# Reshaping a nanobody against a bacterial aminotransferase

The starting design is a 115-residue nanobody that rests its three binding loops, the CDRs, against helices and loops of a bacterial aminotransferase class I/class II domain-containing protein. All structures and outcomes here are computed rather than measured, so read every effect on binding as a prediction.

The target, possibly a single domain of the protein: MEDYVKEVMEKSKPKLEEFLKTKQISFYPSSANFLMLKIQNPDNIIESLKSKGILVRPKKDSNGKDAVRISIGTLKDTERFIGAFSEILDKGI

The starting nanobody: QLQLVESGGGLVQAGGSMRLSCAASRNISKDWTGWHRQAPGKQRELVAKILSGITMYADSVKGRFTISRDNTKNTVYLQMNSLKVEDTAVYYCAAFDFDEDETYWGQGTQVTVSS

Co-folded model of the target and the binder:
Amino acid sequence: MEDYVKEVMEKSKPKLEEFLKTKQISFYPSSANFLMLKIQNPDNIIESLKSKGILVRPKKDSNGKDAVRISIGTLKDTERFIGAFSEILDKGI
Amino acid sequence: QLQLVESGGGLVQAGGSMRLSCAASRNISKDWTGWHRQAPGKQRELVAKILSGITMYADSVKGRFTISRDNTKNTVYLQMNSLKVEDTAVYYCAAFDFDEDETYWGQGTQVTVSS
Repeated sequence: MEDYVKEVMEKSKPKLEEFLKTKQISFYPSSANFLMLKIQNPDNIIESLKSKGILVRPKKDSNGKDAVRISIGTLKDTERFIGAFSEILDKGI
Repeated sequence: QLQLVESGGGLVQAGGSMRLSCAASRNISKDWTGWHRQAPGKQRELVAKILSGITMYADSVKGRFTISRDNTKNTVYLQMNSLKVEDTAVYYCAAFDFDEDETYWGQGTQVTVSS
């Protein structure tokens, strides 16, 4: 339990946050084991992630704006998410 | 299947502003859309792109350029502020269609920044 929480909070979450910052993706500050990404009209991105085996949840923020919730788990799962999302963000133009 | 038509280019003084427009022949809300530029003697480079509110900018234009999209008009904009002589280039509108796995390009519009 404590080792898992340490992995999530000390390894996975910082790695995910650094990735999002590098890709210029805004997210809400969180002390929990998830992040809320500021993504408008997210269905296309959610479907693209699903096609790569990654399931994420559409949400609304407190102002009713679109967001996507990303659960933060093991470092391996976080690296898998980062890889899949990188392909979507870097593909095409 | 996708035509892109740029407009808004021309001559502008350093420090000035200019807005480029790119009209698409269909709905582009699901596409990466954006702008590349090619200066004389240089390779074409990404300036800015937008998908689902995610925006990405080249380091050289961050804070000065803003990409936006009006999905009701199928139009992508590039607001260029604090222009520098080094921003002189042909600017190309581009879109990536995820369904077709294809990239489409406009014809380009010249932007010339004079001192």

Residues are numbered sequentially along each chain, not by an antibody scheme. In CDR2, Leu51 and Ile54 meet a hydrophobic patch formed by the target's Ile25, Ile39, Ile45 and Leu89. Trp32 of CDR1 and Lys49 of CDR2 hydrogen-bond to the target backbone and flank its last residue, Ile93. Nearby, Asp101 of CDR3 forms a salt bridge with target Lys91.

Each variant is built on the best design so far, called the reference, and compared with it.

## 1. What do Tyr57→Leu and Phe98→Trp do together?

The pair is predicted to leave binding about the same. Binder position 57 only grazes target Gln24 either way. The larger ring at 98 makes fuller contact with target Ile88, without evident benefit, so the starting design remains the reference.

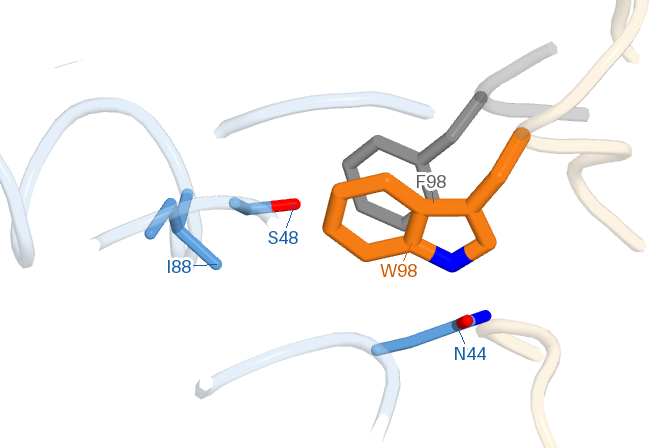
Phe98→Trp near target Asn44, Ser48 and Ile88, with the old side chain gray, the new one orange and target residues blue. Each close-up shows one of several predicted models, with close polar atoms joined by dashes; the text follows the consensus of the predictions, so the two can differ.

## 2. How does Thr103→Asn fare in CDR3?

This swap is predicted to improve binding. Threonine hardly reaches target Gly92 and Ile93, whereas asparagine sits against both and hydrogen-bonds to the Ile93 backbone. Its amide probably has the reach to engage the end of the target chain. Asn103 joins the reference.

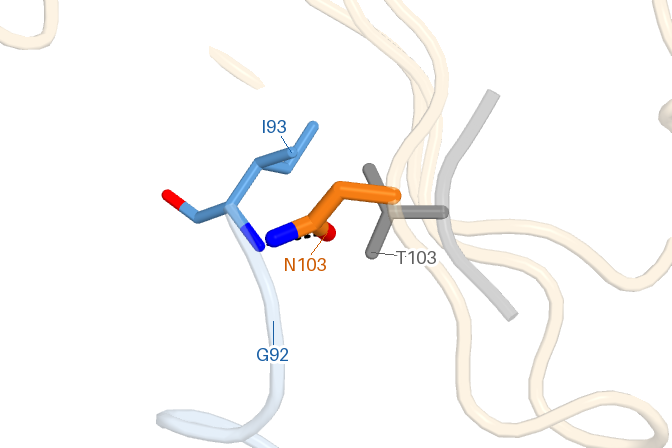
Thr103→Asn beside target Gly92 and Ile93.

## 3. What happens when Phe98→Asp adds a charge?

Predicted binding changes little, and the reference stays. The ring only brushes target Ile88, while aspartate forms a salt bridge with target Lys91. However, binder Asp101 loses its own bridge to that lysine, so one ion pair seems simply to replace another.

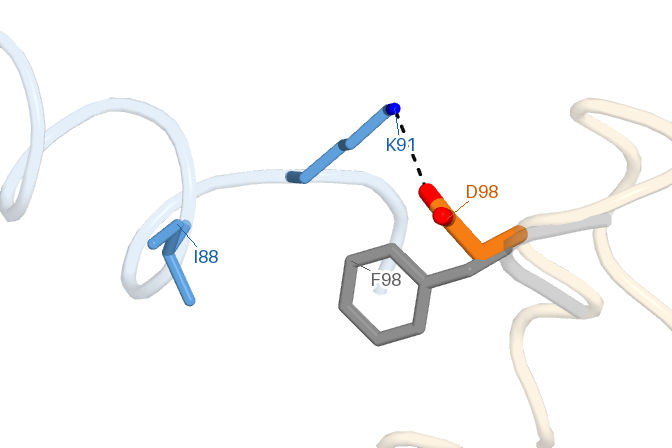
Phe98→Asp with target Ile88 and Lys91.

## 4. What is the effect of Asp101→Tyr?

Tyrosine is predicted to impair binding. It lies against target Lys91 and hydrogen-bonds to it, but the salt bridge is gone. Losing the charge pairing is a plausible cause, though contacts also shift in CDR2 and elsewhere in CDR3.

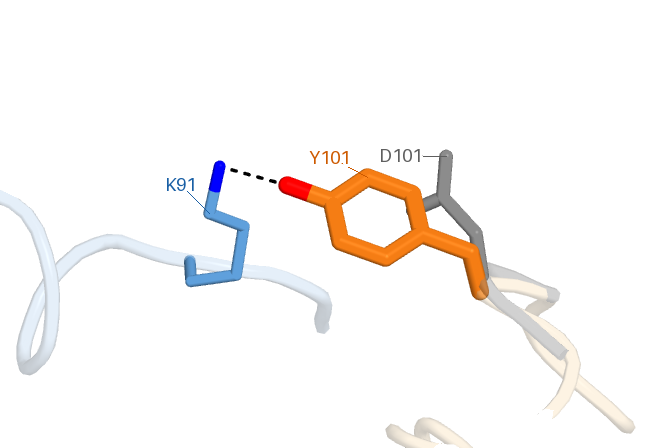
Asp101→Tyr at target Lys91, with the old binder laid onto the new pose.

## 5. How do Gly53→His and Phe96→Ile combine?

Together they are predicted to impair binding severely. In the reference, Gly53 skims target Gln40 and Phe96 covers target Lys91, Gly92 and Ile93. The variant cannot be placed reliably on the target, so contacts cannot show which swap is responsible.

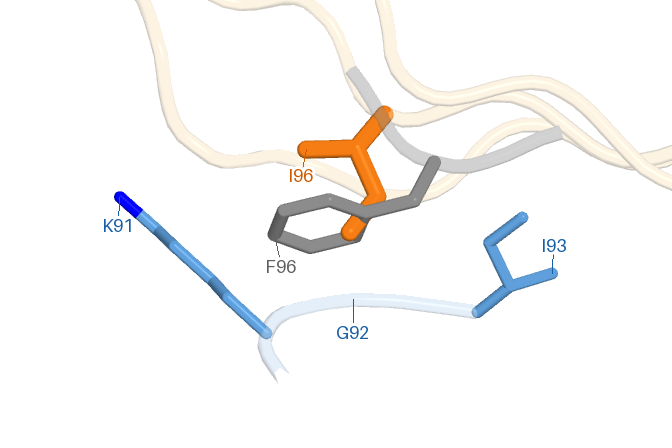
Phe96→Ile with target Lys91, Gly92 and Ile93.

## 6. What does Asn103→Asp change?

Binding is predicted to hold about level, and Asn103 stays. Aspartate still touches target Ile93 but gives up the backbone hydrogen bond and the contact with target Gly92. That suggests the hydrogen bond alone does not explain asparagine's advantage over threonine.

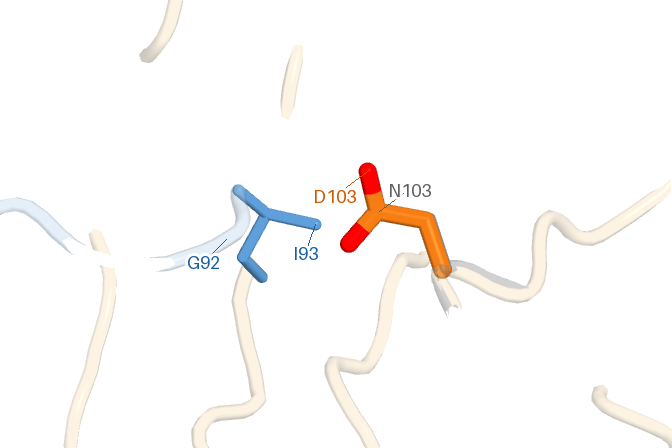
Asn103→Asp near target Gly92 and Ile93, with the old binder overlaid on the new pose.

## 7. How does Met56→Leu play out in CDR2?

Leucine is predicted to improve binding and enters the reference. It keeps methionine's contact with target Leu89 while losing the one with target Lys23. Meanwhile, binder Ile54 trades target Ile39 for Phe85 and Leu89. The shorter, branched side chain may help its neighbor settle against the helix.

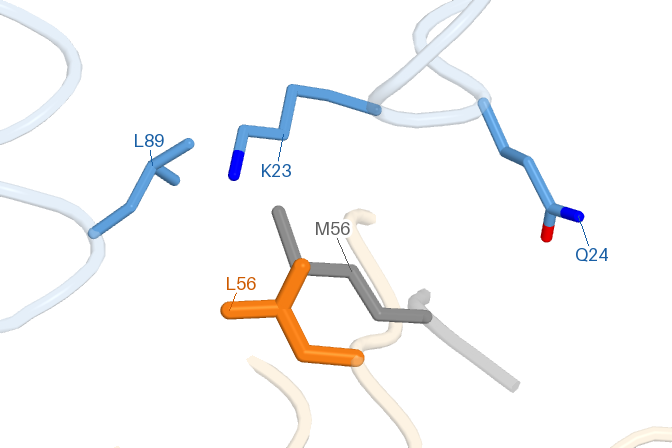
Met56→Leu among target Lys23, Gln24 and Leu89.

## 8. What comes of Leu51→Phe?

The swap is predicted to impair binding. Like leucine, the ring meets target Ile45, and it gains no new partner. Elsewhere, binder Lys49 loses its packing against target Ile93, binder Ile54 leaves target Phe85, and the salt bridge to target Lys91 breaks. The extra bulk may unsettle this pose.

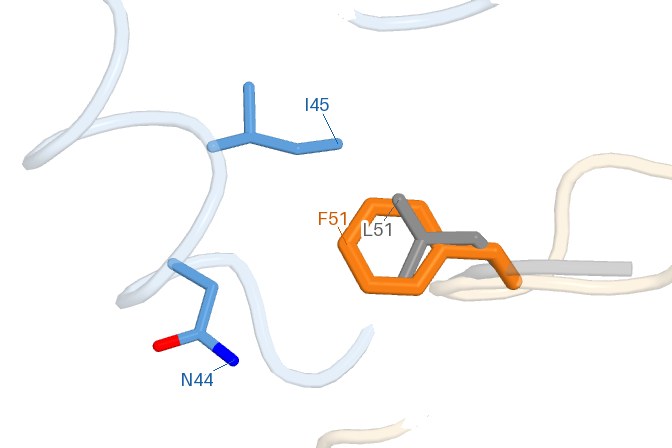
Leu51→Phe beside target Asn44 and Ile45.

## 9. What does Gly34→Arg do in CDR1?

Arginine is predicted to impair binding greatly. Glycine scarcely meets target Ile93, while arginine contacts target Gly92 and hydrogen-bonds to its backbone. But binder Trp32 and Lys49 each lose an interaction with target Ile93, suggesting that the long side chain displaces the target's tail.

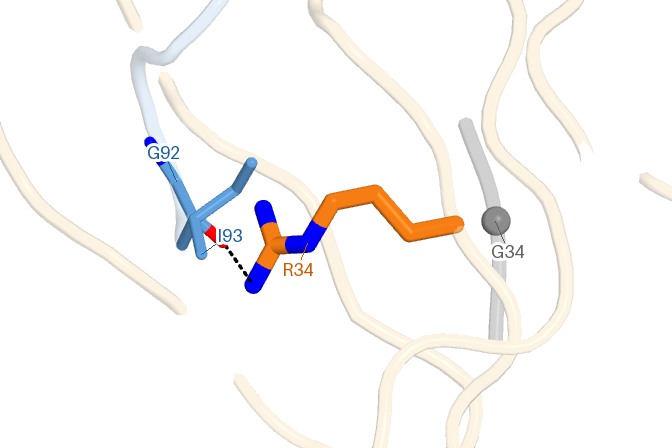
Gly34→Arg next to target Gly92 and Ile93.

## 10. What is the result of Phe96→Tyr?

No appreciable change in binding is predicted, so Phe96 remains. Tyrosine preserves the contacts with target Lys91 and Gly92 and adds Ile93. Either aromatic ring appears to give this stretch a suitable surface to lie on.

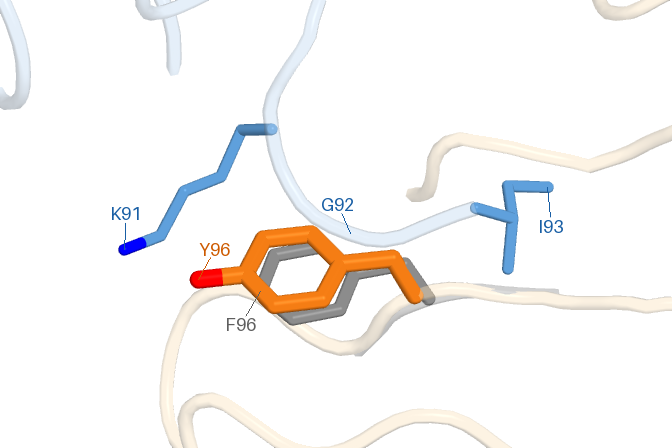
Phe96→Tyr alongside target Lys91, Gly92 and Ile93.

## 11. How does Leu51→Tyr compare with the reference?

This variant is predicted to impair binding sharply. The side chain moves from target Ile45 to Leu89, binder Ile54 loses target Phe85 and Leu89, and binder Trp32 loses its hydrogen bond to target Ile88. A large ring with a polar tip may compete with its neighbors for the hydrophobic patch.

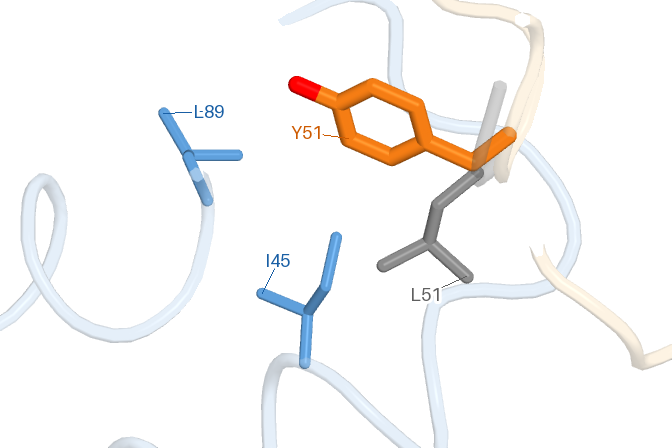
Leu51→Tyr with target Ile45 and Leu89.

## 12. What follows from Ile54→Val?

Removing this one carbon is predicted to impair binding heavily. Isoleucine spans target Ile25, Phe85 and Leu89, but valine retains only Ile25. It is just as nonpolar in character, yet apparently too short to bridge the patch.

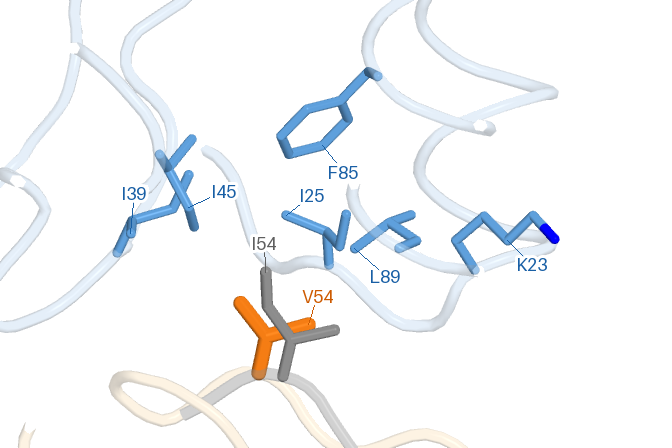
Ile54→Val amid target residues including Ile25, Phe85 and Leu89.

## 13. How do Thr33→Trp and Gly53→His fare as a pair?

They are predicted to impair binding by a wide margin. Binder position 33 stays at the fringe of target Ile93. Histidine makes fuller contact with target Gln40 than glycine does, but binder Ser52 loses hydrogen bonds to the backbone of target Gln40 and Asn41. The CDR2 turn may need glycine's flexibility, although the bulky tryptophan could also be to blame.

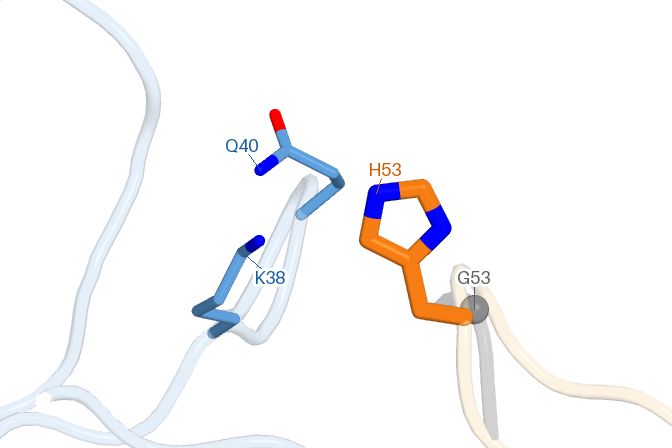
Gly53→His near target Lys38 and Gln40.

## 14. What happens with Gly34→Gln?

Glutamine is predicted to impair binding severely. It presses against target Ile93, which glycine only skirts, while binder Trp32 and Lys49 lose their hold on that residue. A neutral side chain thus behaves much like arginine, pointing to crowding more than charge.

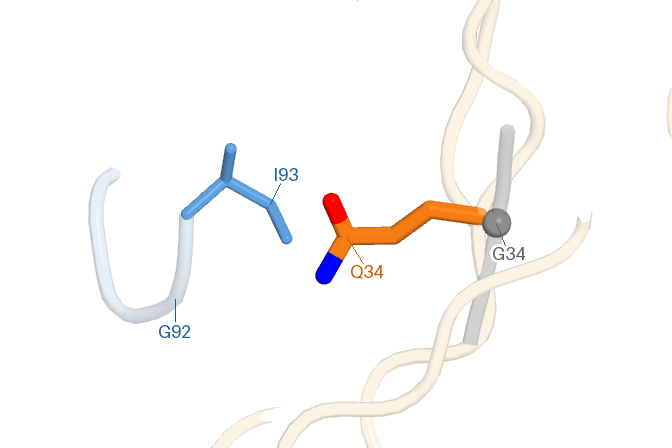
Gly34→Gln beside target Gly92 and Ile93.

## 15. What do Asp31→Met and Leu51→Phe do in combination?

The pair is predicted to improve binding, and both swaps enter the reference. Where leucine meets only target Ile45, Phe51 also reaches target Asn44 and Ile88. Binder Ser52 shifts its hydrogen bonding from target Gln40 to Asn44, and binder Ser29 takes over from Lys30 in bonding to that asparagine.

Phe51 alone is predicted to impair binding on the same reference, so the swap at binder position 31 matters. Contacts do not explain how, since neither residue there touches the target steadily. An indirect effect on loop shape is possible, and Met31 is untested alone.

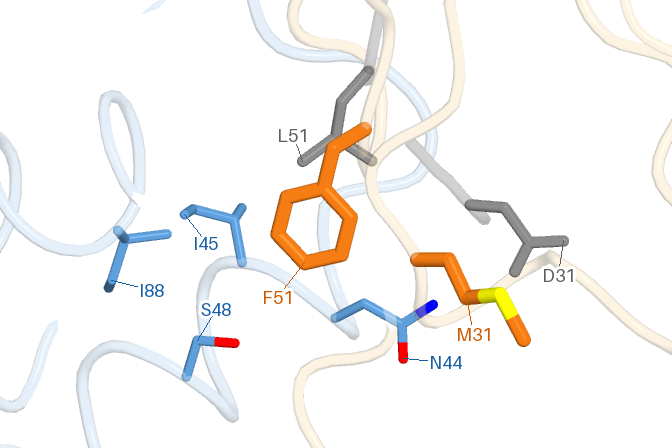
Leu51→Phe and Asp31→Met with target Asn44, Ile45, Ser48 and Ile88.

## 16. Where do Trp32→Leu and Gly53→Ala lead?

These swaps are predicted to impair binding. Leucine keeps target Ile93 but loses Leu89 and, lacking tryptophan's ring NH, the hydrogen bond to target Ile88. Alanine touches target Gln40 without glycine's backbone hydrogen bond. Either loss might outweigh a new salt bridge between binder Lys49 and target Asp90.

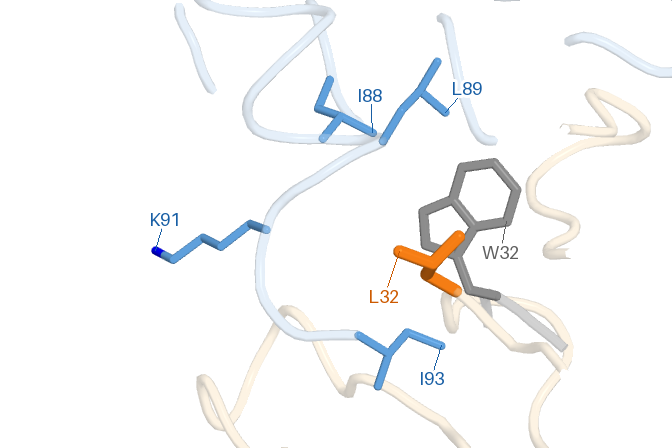
Trp32→Leu among target Ile88, Leu89, Lys91 and Ile93.

## 17. What does Ile54→Glu do?

Glutamate is predicted to impair binding drastically. The reference's isoleucine nestles among target Ile25, Ile39, Ile45, Phe85 and Leu89, whereas the variant has no dependable modeled position. Burying a charge among those nonpolar side chains is probably too costly.

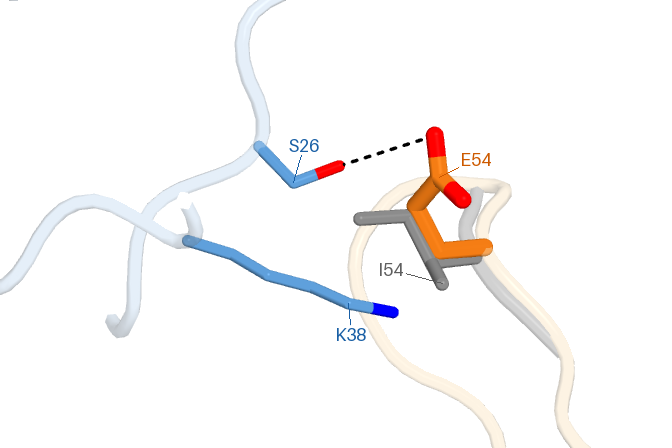
Ile54→Glu near target Ser26 and Lys38, with the old binder superimposed on the new pose.

## What this target wants from a binder

The best design is variant 15, carrying Asp31→Met, Leu51→Phe, Met56→Leu and Thr103→Asn. Together these swaps are predicted to improve binding greatly over the start, and the interface is modeled with confidence.

The final nanobody: QLQLVESGGGLVQAGGSMRLSCAASRNISKMWTGWHRQAPGKQRELVAKIFSGITLYADSVKGRFTISRDNTKNTVYLQMNSLKVEDTAVYYCAAFDFDEDENYWGQGTQVTVSS

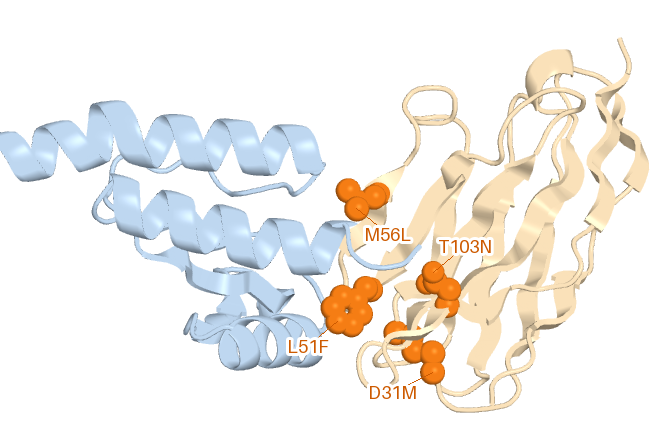
The final complex, with the target pale blue, the binder pale orange and the side chains that differ from the start as orange spheres.

The predictions favor a closely fitted, nonpolar CDR2 face. Binder Ile54 sits at the center of the hydrophobic patch, flanked by Leu56 and Phe51, the last favored only alongside Met31. Binder Ser52 and Gly53 secure this loop with hydrogen bonds to the target backbone.

Around the target's tail, they favor tryptophan at binder position 32, an aromatic ring at 96, a negative charge at 101 facing target Lys91, and asparagine or aspartate at 103. Glycine at binder position 34 appears to leave room for target Ile93.

The predictions argue against a shorter or charged residue at binder position 54, long side chains at 34, and tyrosine at 51 or 101. Keeping binder Gly53 also looks prudent, though it is only ever replaced alongside another swap. Throughout, a new contact needs to be weighed against the ones it displaces.